# Fitting a nanobody to 3-hydroxyacyl-ACP dehydratase

A surface that mixes nonpolar groups, charged side chains and exposed backbone poses a chemical problem: a binder must cover the greasy parts without stranding the polar ones away from water. The site considered here, on a 3-hydroxyacyl-ACP dehydratase from Bacteroidota, spread such a mixture across a helix, strands and loops. The binder was a nanobody of 113 residues.

Target sequence: MTNAQPYIPQQPPFVMVDYLLECSEHSAVTQFSIRPENIFVQNGQLAEPGLIENIAQTAAAQAGFISHKAGLPPPVGFIASIDNLEIFALPAVEKTLTSTVEVTNRVFNVAIISGKVACGGQMLARCEMKIFLQPGE

Starting nanobody: QVQLQESGGGLVQPGGSLRLSCAASGTSVSRSLLGWYRQAPGKERELVASISFFGSKYYAESVEGRFTISRDNVKNTLYLQMNSLKPEDTAMYYCRDFYSKSWGQGTQVTVSS

Modelled complex:
Amino acid sequence: MTNAQPYIPQQPPFVMVDYLLECSEHSAVTQFSIRPENIFVQNGQLAEPGLIENIAQTAAAQAGFISHKAGLPPPVGFIASIDNLEIFALPAVEKTLTSTVEVTNRVFNVAIISGKVACGGQMLARCEMKIFLQPGE
Amino acid sequence: QVQLQESGGGLVQPGGSLRLSCAASGTSVSRSLLGWYRQAPGKERELVASISFFGSKYYAESVEGRFTISRDNVKNTLYLQMNSLKPEDTAMYYCRDFYSKSWGQGTQVTVSS
């Protein structure tokens, strides 16, 4: 279990991942506890954009972890597209999310990922994303 | 599966130069994060240099200014140009693809008078 913040470009209050639980060259698993003051919380629940951002930041953490092992800064990522998005439920504050991304392909500076978010073993959302990567500062 | 094959090592005098090559298959050097590690006897492997697919480069402080990492996307090959070699550069040199966790078999560089 490793603090995720060194591996992502986001800073508080925009951070949507807490810990990097597992990371490989093609996948990552993160953990995030939903705090009441989170910018995506509405009516005691994390809204849909918060789930999407959690997946995106999990992908960013994967890329940043690998770059760090190579002595390089984390890349900056932009969501180019979101495909096949399914949201099954919204989680309440105080719940803890476990999110998984798998990098299915890399074409130049575009990473293609498959992501999912779960809480207590129940899937909350899944999608594919194309993420445009740029060099970090 | 990714395969990496290093070559270009050898015996060289202090102050000399060598160019290491790492031929890759099963992956593309244009889409990968690549690096060179070295391991001296009784020491842990240490990262010497790396190159991202953006072309950003890292060098360990001990080799900066003397070593140059590069790649040839057409030949699918990673290079390490080593100039002004010192006895402390003596080690087995390995190339690595960070995205596949793959290592090569290594090539020995020996710097001695």
């Amino acid at each position: 279990m490793t603090n995720a913040q060194p591996y992502i470009p986001q800073q508080p209050p925009f951070v949507m991942v807490d810990y990097l639980l597992e990371c490989s060259e093609h996948s990552a698993v993160t953990q995030f506890s939903i705090r009441p003051e989170n910018i995506f919380v509405q009516n005691g629940q994390l809204a849909e954009p918060g789930l999407i951002e959690n997946i995106a930041q999990t992908a960013a953490a994967q890329a940043g972890f690998i770059s760090h092992k190579a002595g390089l800064p984390p890349p900056v990522g932009f969501i180019a597209s979101i495909d096949n998005l399914e949201i099954f439920a919204l989680p309440a504050v105080e719940k803890t999310l476990t999110s998984t991304v798998e990098v299915t392909n890399r074409v130049f500076n575009v990473a293609i990922i498959s992501g999912k978010v779960a809480c207590g073993g129940q899937m909350l959302a899944r999608c594919e994303m194309k993420i445009f990567l740029q060099p970090g500062e | 599966q990714v395969q990496l094959q290093e070559s270009g090592g050898g015996l060289v005098q202090p102050g000399g130069s060598l160019r290491l090559s790492c031929a890759a298959s099963g992956t593309s050097v244009s889409r990968s994060l690549l690096g060179w590690y070295r391991q001296a006897p009784g020491k842990e492997r240490e990262l010497v240099a790396s190159i991202s697919f953006f072309g950003s480069k890292y060098y360990a402080e001990s080799v900066e200014g003397r070593f140059t990492i590069s790649r040839d996307n057409v030949k699918n090959t990673l290079y390490l140009q080593m100039n002004s070699l010192k006895p402390e550069d003596t080690a087995m040199y390995y190339c690595r693809d960070f995205y596949s966790k793959s290592w090569g078999q290594g090539t020995q560089v020996t710097v001695s008078s």

All structures and binding outcomes below were computed, not measured. Residues are numbered sequentially along each chain, not by an antibody scheme.

In the starting model, binder residues Leu33, Leu47, Ser50 and Phe98 gathered around Ala70 of the target helix, while the binder's Phe53 and Phe54 reached target Phe108 and Pro135, respectively. Each design made one substitution in the best sequence so far, called the incumbent.

## Design 1: F98H

F98H was expected to weaken the complex greatly. In the binder's CDR3, Phe98 had rested against Lys69 and Ala70 of the target helix, whereas the histidine variant could not be placed reliably. Histidine keeps a flat ring but is smaller and more polar, probably a poor match for an alanine methyl group and the hydrocarbon stem of a lysine.

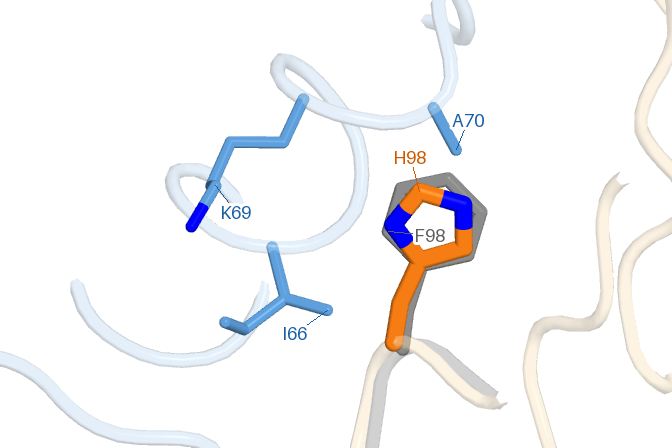
F98H laid onto the incumbent's pose, with the old side chain gray, the new one orange, and target Ile66, Lys69 and Ala70 blue. Only one of the repeated predictions is pictured each time, with dashes for its possible hydrogen bonds; the text goes by what most predictions agree on, which may be fewer bonds.

## Design 2: F98I

Carrying F98I, the nanobody was predicted to bind far worse than the incumbent. Again no dependable pose emerged, although isoleucine is nonpolar. Hydrophobicity alone therefore seemed insufficient, and covering target Lys69 and Ala70 may require a face that is also broad and flat. The binder kept Phe98.

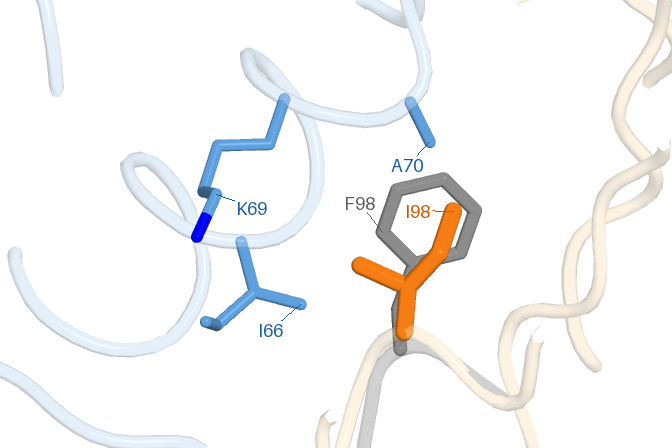
F98I overlaid on the incumbent's pose beside target Ile66, Lys69 and Ala70.

## Design 3: L33I

With L33I installed, the nanobody was modelled as a superior binder and became the incumbent. Leu33 in CDR1 had packed against target Ile66 and Ala70. Isoleucine only grazed these and target Ser67 and Leu72, and binder Phe53 lost its packing with target Phe108. Moving the branch nearer the backbone may have eased the fit, but the contacts did not explain the gain.

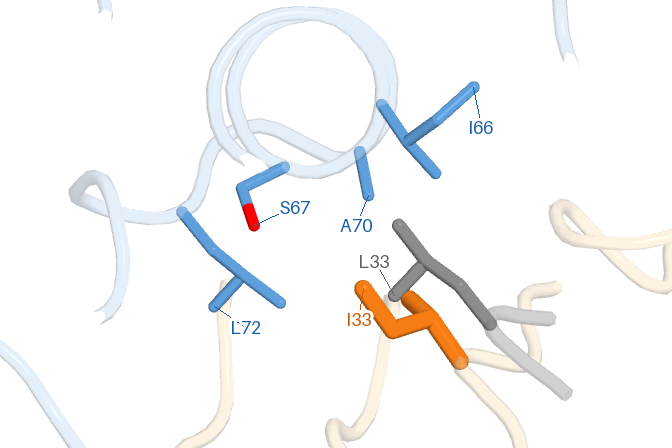
L33I with target Ile66, Ser67, Ala70 and Leu72.

## Design 4: S52Q

S52Q amounted to a severe downgrade in predicted binding. Ser52 in the binder's CDR2 had merely brushed target Leu72, yet glutamine left the complex without a credible arrangement. A light contact need not imply spare room, and the longer side chain may have crowded the target loop.

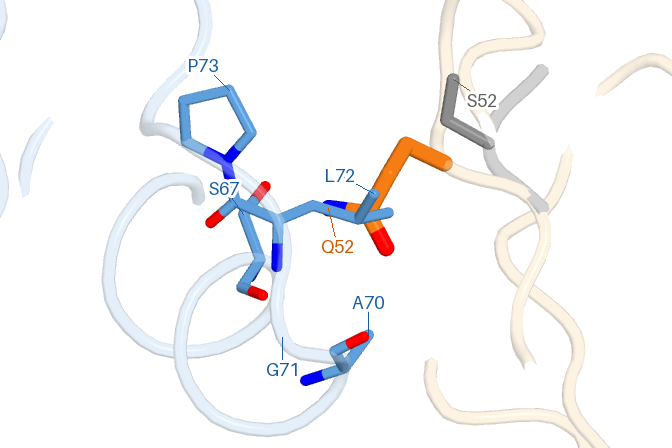
S52Q superimposed on the incumbent's pose near target Ala70, Gly71 and Leu72.

## Design 5: S56I

S56I was expected to destabilize the complex markedly. Binder Ser56 had lain just within reach of target Leu72 and Pro135. Those nonpolar neighbours might seem to invite isoleucine, but the variant had no trustworthy pose, suggesting that this CDR2 position depended on serine's small size or polarity.

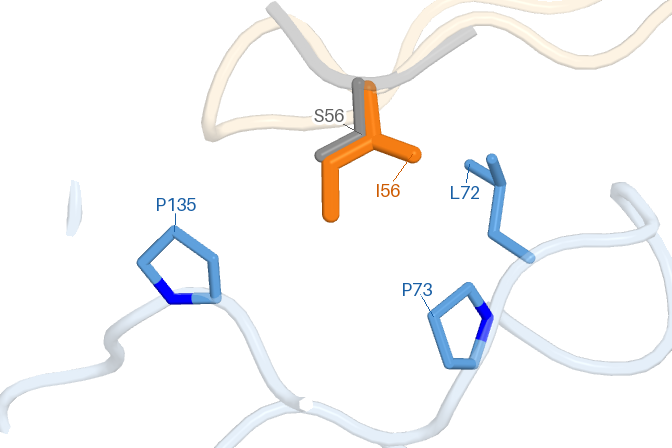
S56I laid onto the incumbent's pose with target Leu72, Pro73 and Pro135.

## Design 6: S50V

Bearing S50V, the nanobody bound far worse than the incumbent in the prediction. Its Ser50 had both packed against target Ala70 and hydrogen-bonded to that residue's backbone. Valine, which gave no reliable complex, adds bulk and lacks a hydroxyl, so it probably deprived the target backbone of a polar partner.

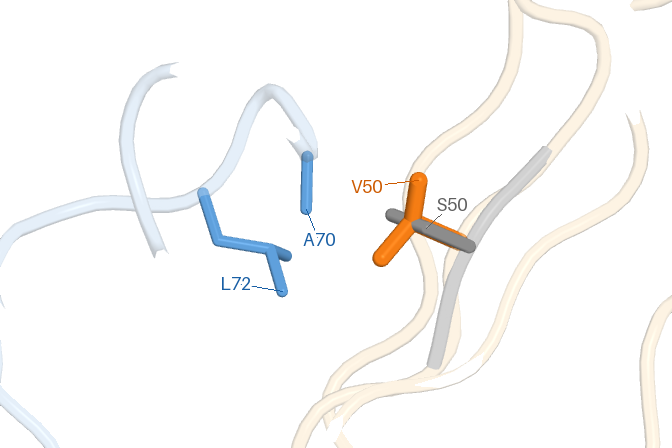
S50V overlaid on the incumbent's pose beside target Ala70 and Leu72.

## Design 7: I33Y

With I33Y in place, the nanobody was computed to be a much inferior binder. Its Ile33 had lightly touched target Ile66, Ser67, Ala70 and Leu72, whereas the tyrosine variant found no convincing position. A space that accepted leucine and isoleucine was presumably too confined for a rigid phenol ring, and Ile33 stayed.

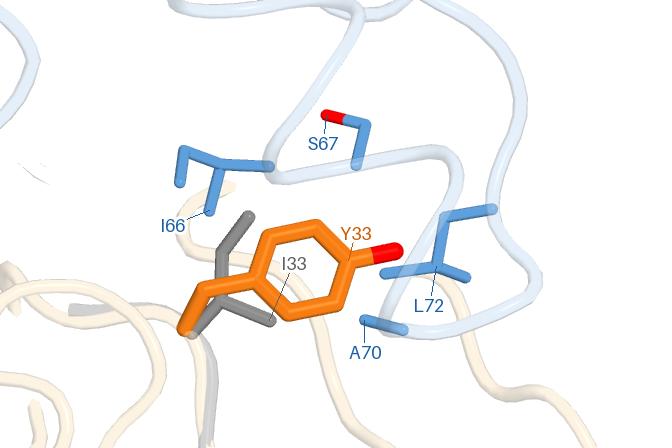
I33Y superimposed on the incumbent's pose among target Ile66, Ser67, Ala70 and Leu72.

## Design 8: S56L

S56L represented a large downgrade in modelled binding. Binder Ser56 had skimmed target Leu72 and Pro135, but with leucine the pose became uncertain. Because leucine branches farther from the backbone than isoleucine, their shared result pointed to bulk or lost polarity more than to a particular shape.

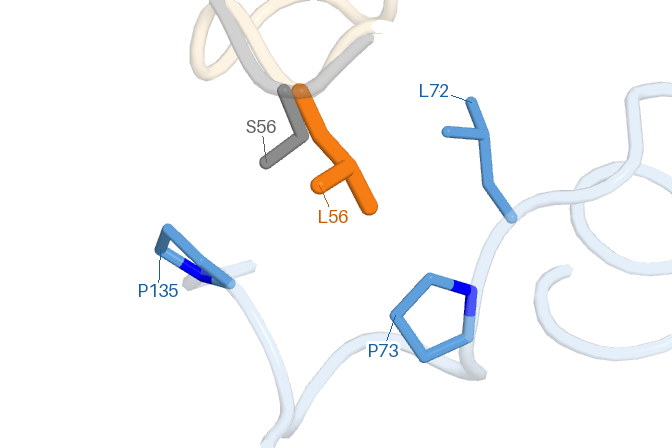
S56L laid onto the incumbent's pose near target Leu72, Pro73 and Pro135.

## Design 9: R31L

R31L was expected to leave the strength of the complex about unchanged. Arg31 in CDR1 had made glancing contact with target Arg106, Val107 and Phe108, while leucine settled against Phe108. An aliphatic side chain suits an aromatic neighbour, but this pairing brought no evident benefit, and the incumbent kept Arg31.

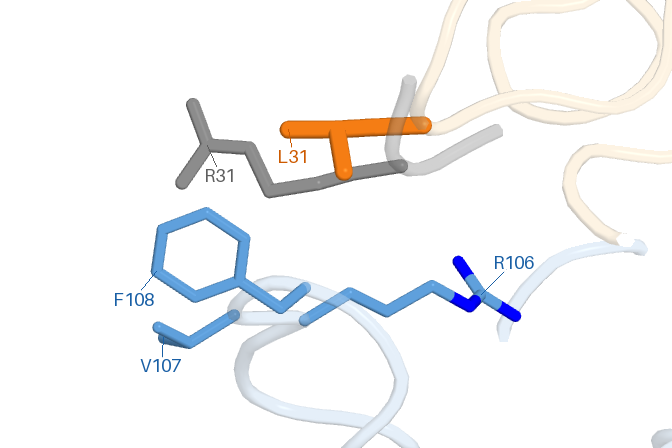
R31L with target Arg106, Val107 and Phe108.

## Design 10: F54I

Carrying F54I, the nanobody was predicted to bind better, and the substitution joined L33I in the incumbent. Phe54 in CDR2 had covered target Pro75, Leu133, Gln134 and Pro135. Isoleucine exchanged Pro75 for target Asn109 and kept the rest.

Elsewhere, the backbone of binder Arg31 gained a hydrogen bond to target Arg106, binder Phe53 packed against that same arginine, and binder Ile33 closed onto target Ile66. The benefit may thus have come from a resettling of the wider interface.

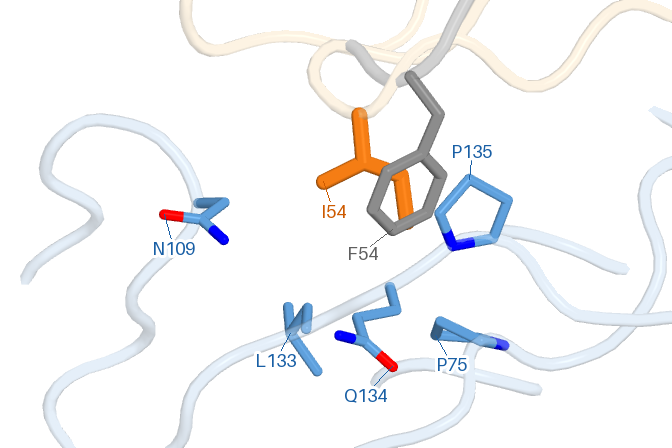
F54I with target Pro75, Asn109, Leu133, Gln134 and Pro135.

## Design 11: F53V

With F53V installed, the nanobody was modelled as an inferior binder. Its Phe53 had spanned target Arg106, Phe108, Asn109 and Leu133, but valine only grazed Phe108 and Asn109. Binder Arg31 also lost its hydrogen bond to target Arg106, and binder Ile54 its packing with target Leu133. Valine was apparently too short to bridge this patch.

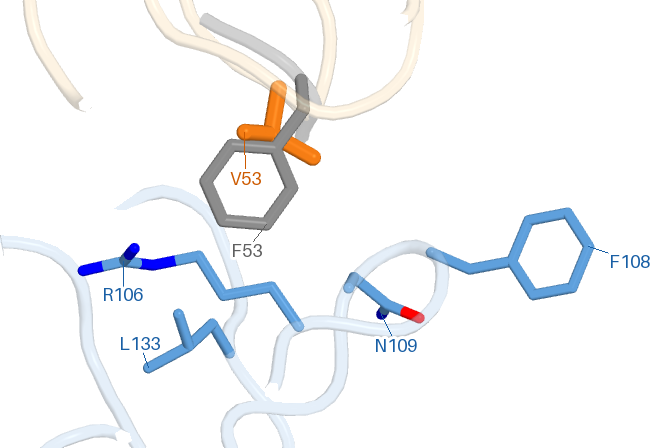
F53V with target Arg106, Phe108, Asn109 and Leu133.

## Design 12: R31N

R31N was essentially neutral for predicted binding and was not retained. Binder Asn31 preserved the backbone hydrogen bond to target Arg106 and added a bond to the backbone of target Phe108. Polar groups must give up water to pair with each other, which may explain why the extra bond yielded no net gain.

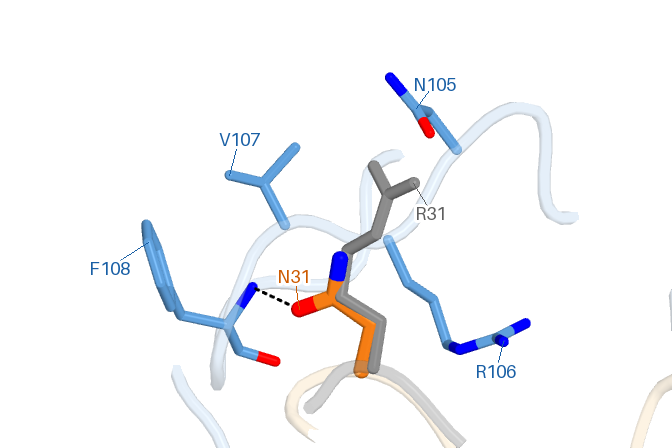
R31N with target Asn105, Arg106, Val107 and Phe108.

## Design 13: Y58Q

Y58Q was expected to weaken the complex severely. Binder Tyr58 had lain across Gly71 and Leu72 in the loop following the target helix, and glutamine gave no dependable pose. Glycine leaves its backbone accessible to a flat ring, and a flexible amide probably could not supply the same cover.

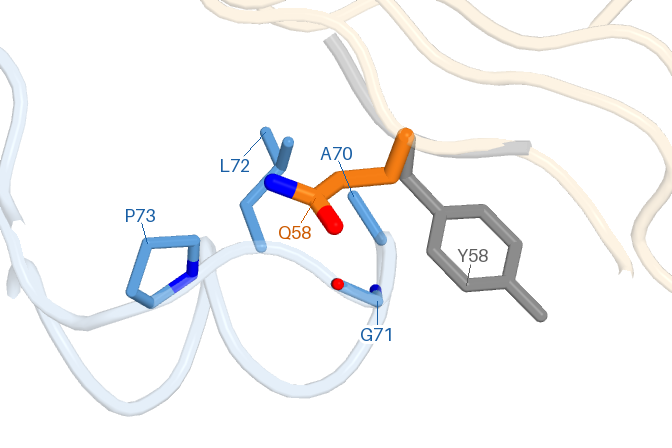
Y58Q overlaid on the incumbent's pose beside target Ala70, Gly71, Leu72 and Pro73.

## Design 14: S56K

Bearing S56K, the nanobody was computed to bind worse than the incumbent. Where serine had scarcely met target Leu72 and Pro135, lysine packed against target Leu72 and Pro73 and hydrogen-bonded to the backbone of target Gly136. However, binder Arg31 lost its backbone bond to target Arg106. Flexible lysine may have been easier to accommodate than the branched residues while still displacing the binder, and Ser56 remained.

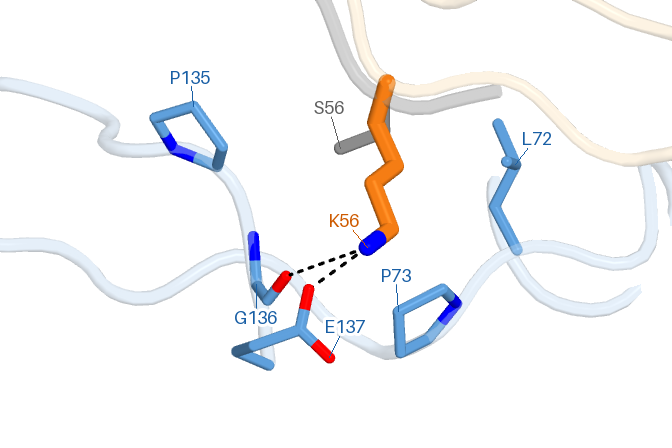
S56K with target Leu72, Pro73, Pro135 and Gly136.

## Design 15: I54W

With I54W in place, the nanobody was predicted to be a superior binder and became the incumbent. Tryptophan held target Leu133, Gln134 and Pro135 and traded Asn109 for Pro75, while binder Phe98 gained packing with target Ile66. The broad indole plausibly suited the proline rings. Still, isoleucine had outperformed phenylalanine here, so neither size nor aromaticity alone explained the series.

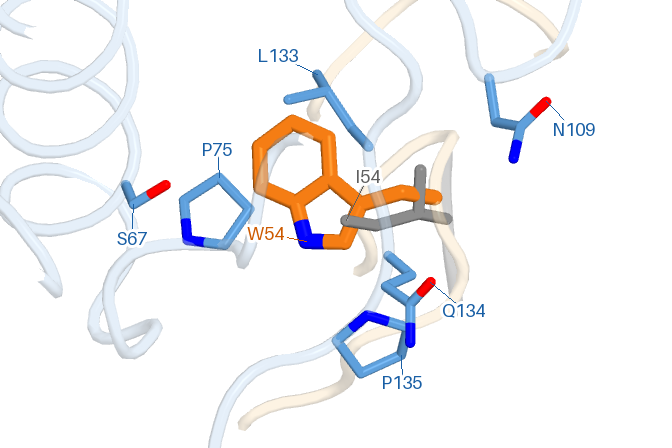
I54W with target Pro75, Asn109, Leu133, Gln134 and Pro135.

## Design 16: F53Y

F53Y amounted to a roughly neutral substitution for modelled binding, so the incumbent kept Phe53. Both rings lay against target Arg106, Phe108, Asn109 and Leu133. The ring appeared to do the work, with the added hydroxyl merely tolerated.

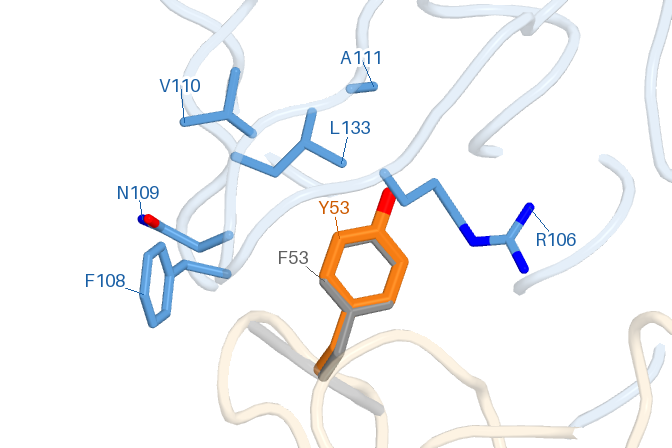
F53Y with target Arg106, Phe108, Asn109 and Leu133.

## Design 17: F53M

F53M was expected to weaken the complex. Methionine gave up the ring's contacts with target Arg106 and Leu133 and only brushed Phe108 and Asn109. Binder Arg31 shifted onto target Phe108, losing its hydrogen bond and packing with Arg106, and binder Ile33 no longer packed against target Ile66. Binder Arg96 gained a salt bridge to target Glu25 but approached the like charge of target Lys69. As with valine, a nonpolar chain seemed unable to replace the ring.

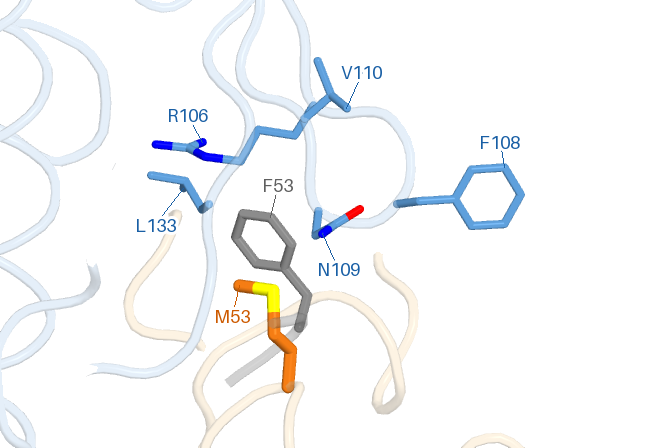
F53M with target Arg106, Phe108, Asn109 and Leu133.

## The resulting nanobody

Design 15 was the best overall. It differed from the start by L33I and F54W, the latter reached by way of isoleucine, and was predicted to bind far better, with a confidently modelled interface.

Final sequence: QVQLQESGGGLVQPGGSLRLSCAASGTSVSRSILGWYRQAPGKERELVASISFWGSKYYAESVEGRFTISRDNVKNTLYLQMNSLKPEDTAMYYCRDFYSKSWGQGTQVTVSS

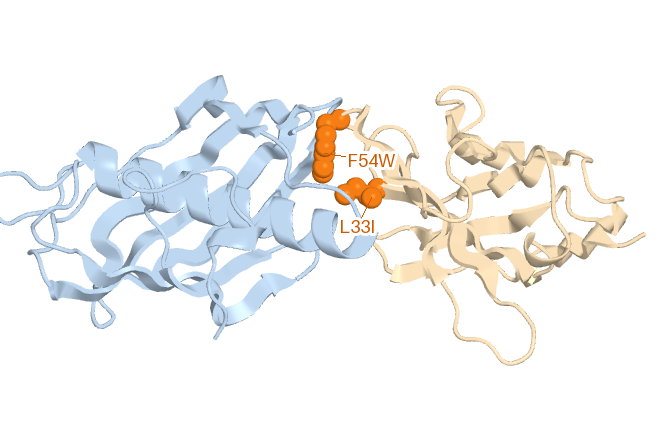
The whole final complex, with the target pale blue, the binder pale orange and side chains that differ from the start as orange spheres.

## What this target wants from a binder

Around the target helix and the following loop, the predictions favored a close fit: binder Phe98 over target Ile66, Lys69 and Ala70, a compact isoleucine at binder position 33, binder Ser50 bonded to the target's Ala70 backbone, and binder Tyr58 across target Gly71 and Leu72. Binder Leu47, Tyr99 and Lys101 also made contact but were never varied.

On the neighbouring strands and loops, they favored phenylalanine or tyrosine at binder position 53, against target Arg106, Phe108, Asn109 and Leu133, and tryptophan at position 54, reaching target Pro75 and Pro135. Binder position 31 accepted arginine, leucine or asparagine.

The predictions argued against enlarging the binder's serines at 50, 52 and 56, placing tyrosine at 33, removing the rings at 53 and 58, or exchanging Phe98 for histidine or isoleucine. They also cautioned against judging a substitution by its new local contacts, which could come at the expense of others across the interface.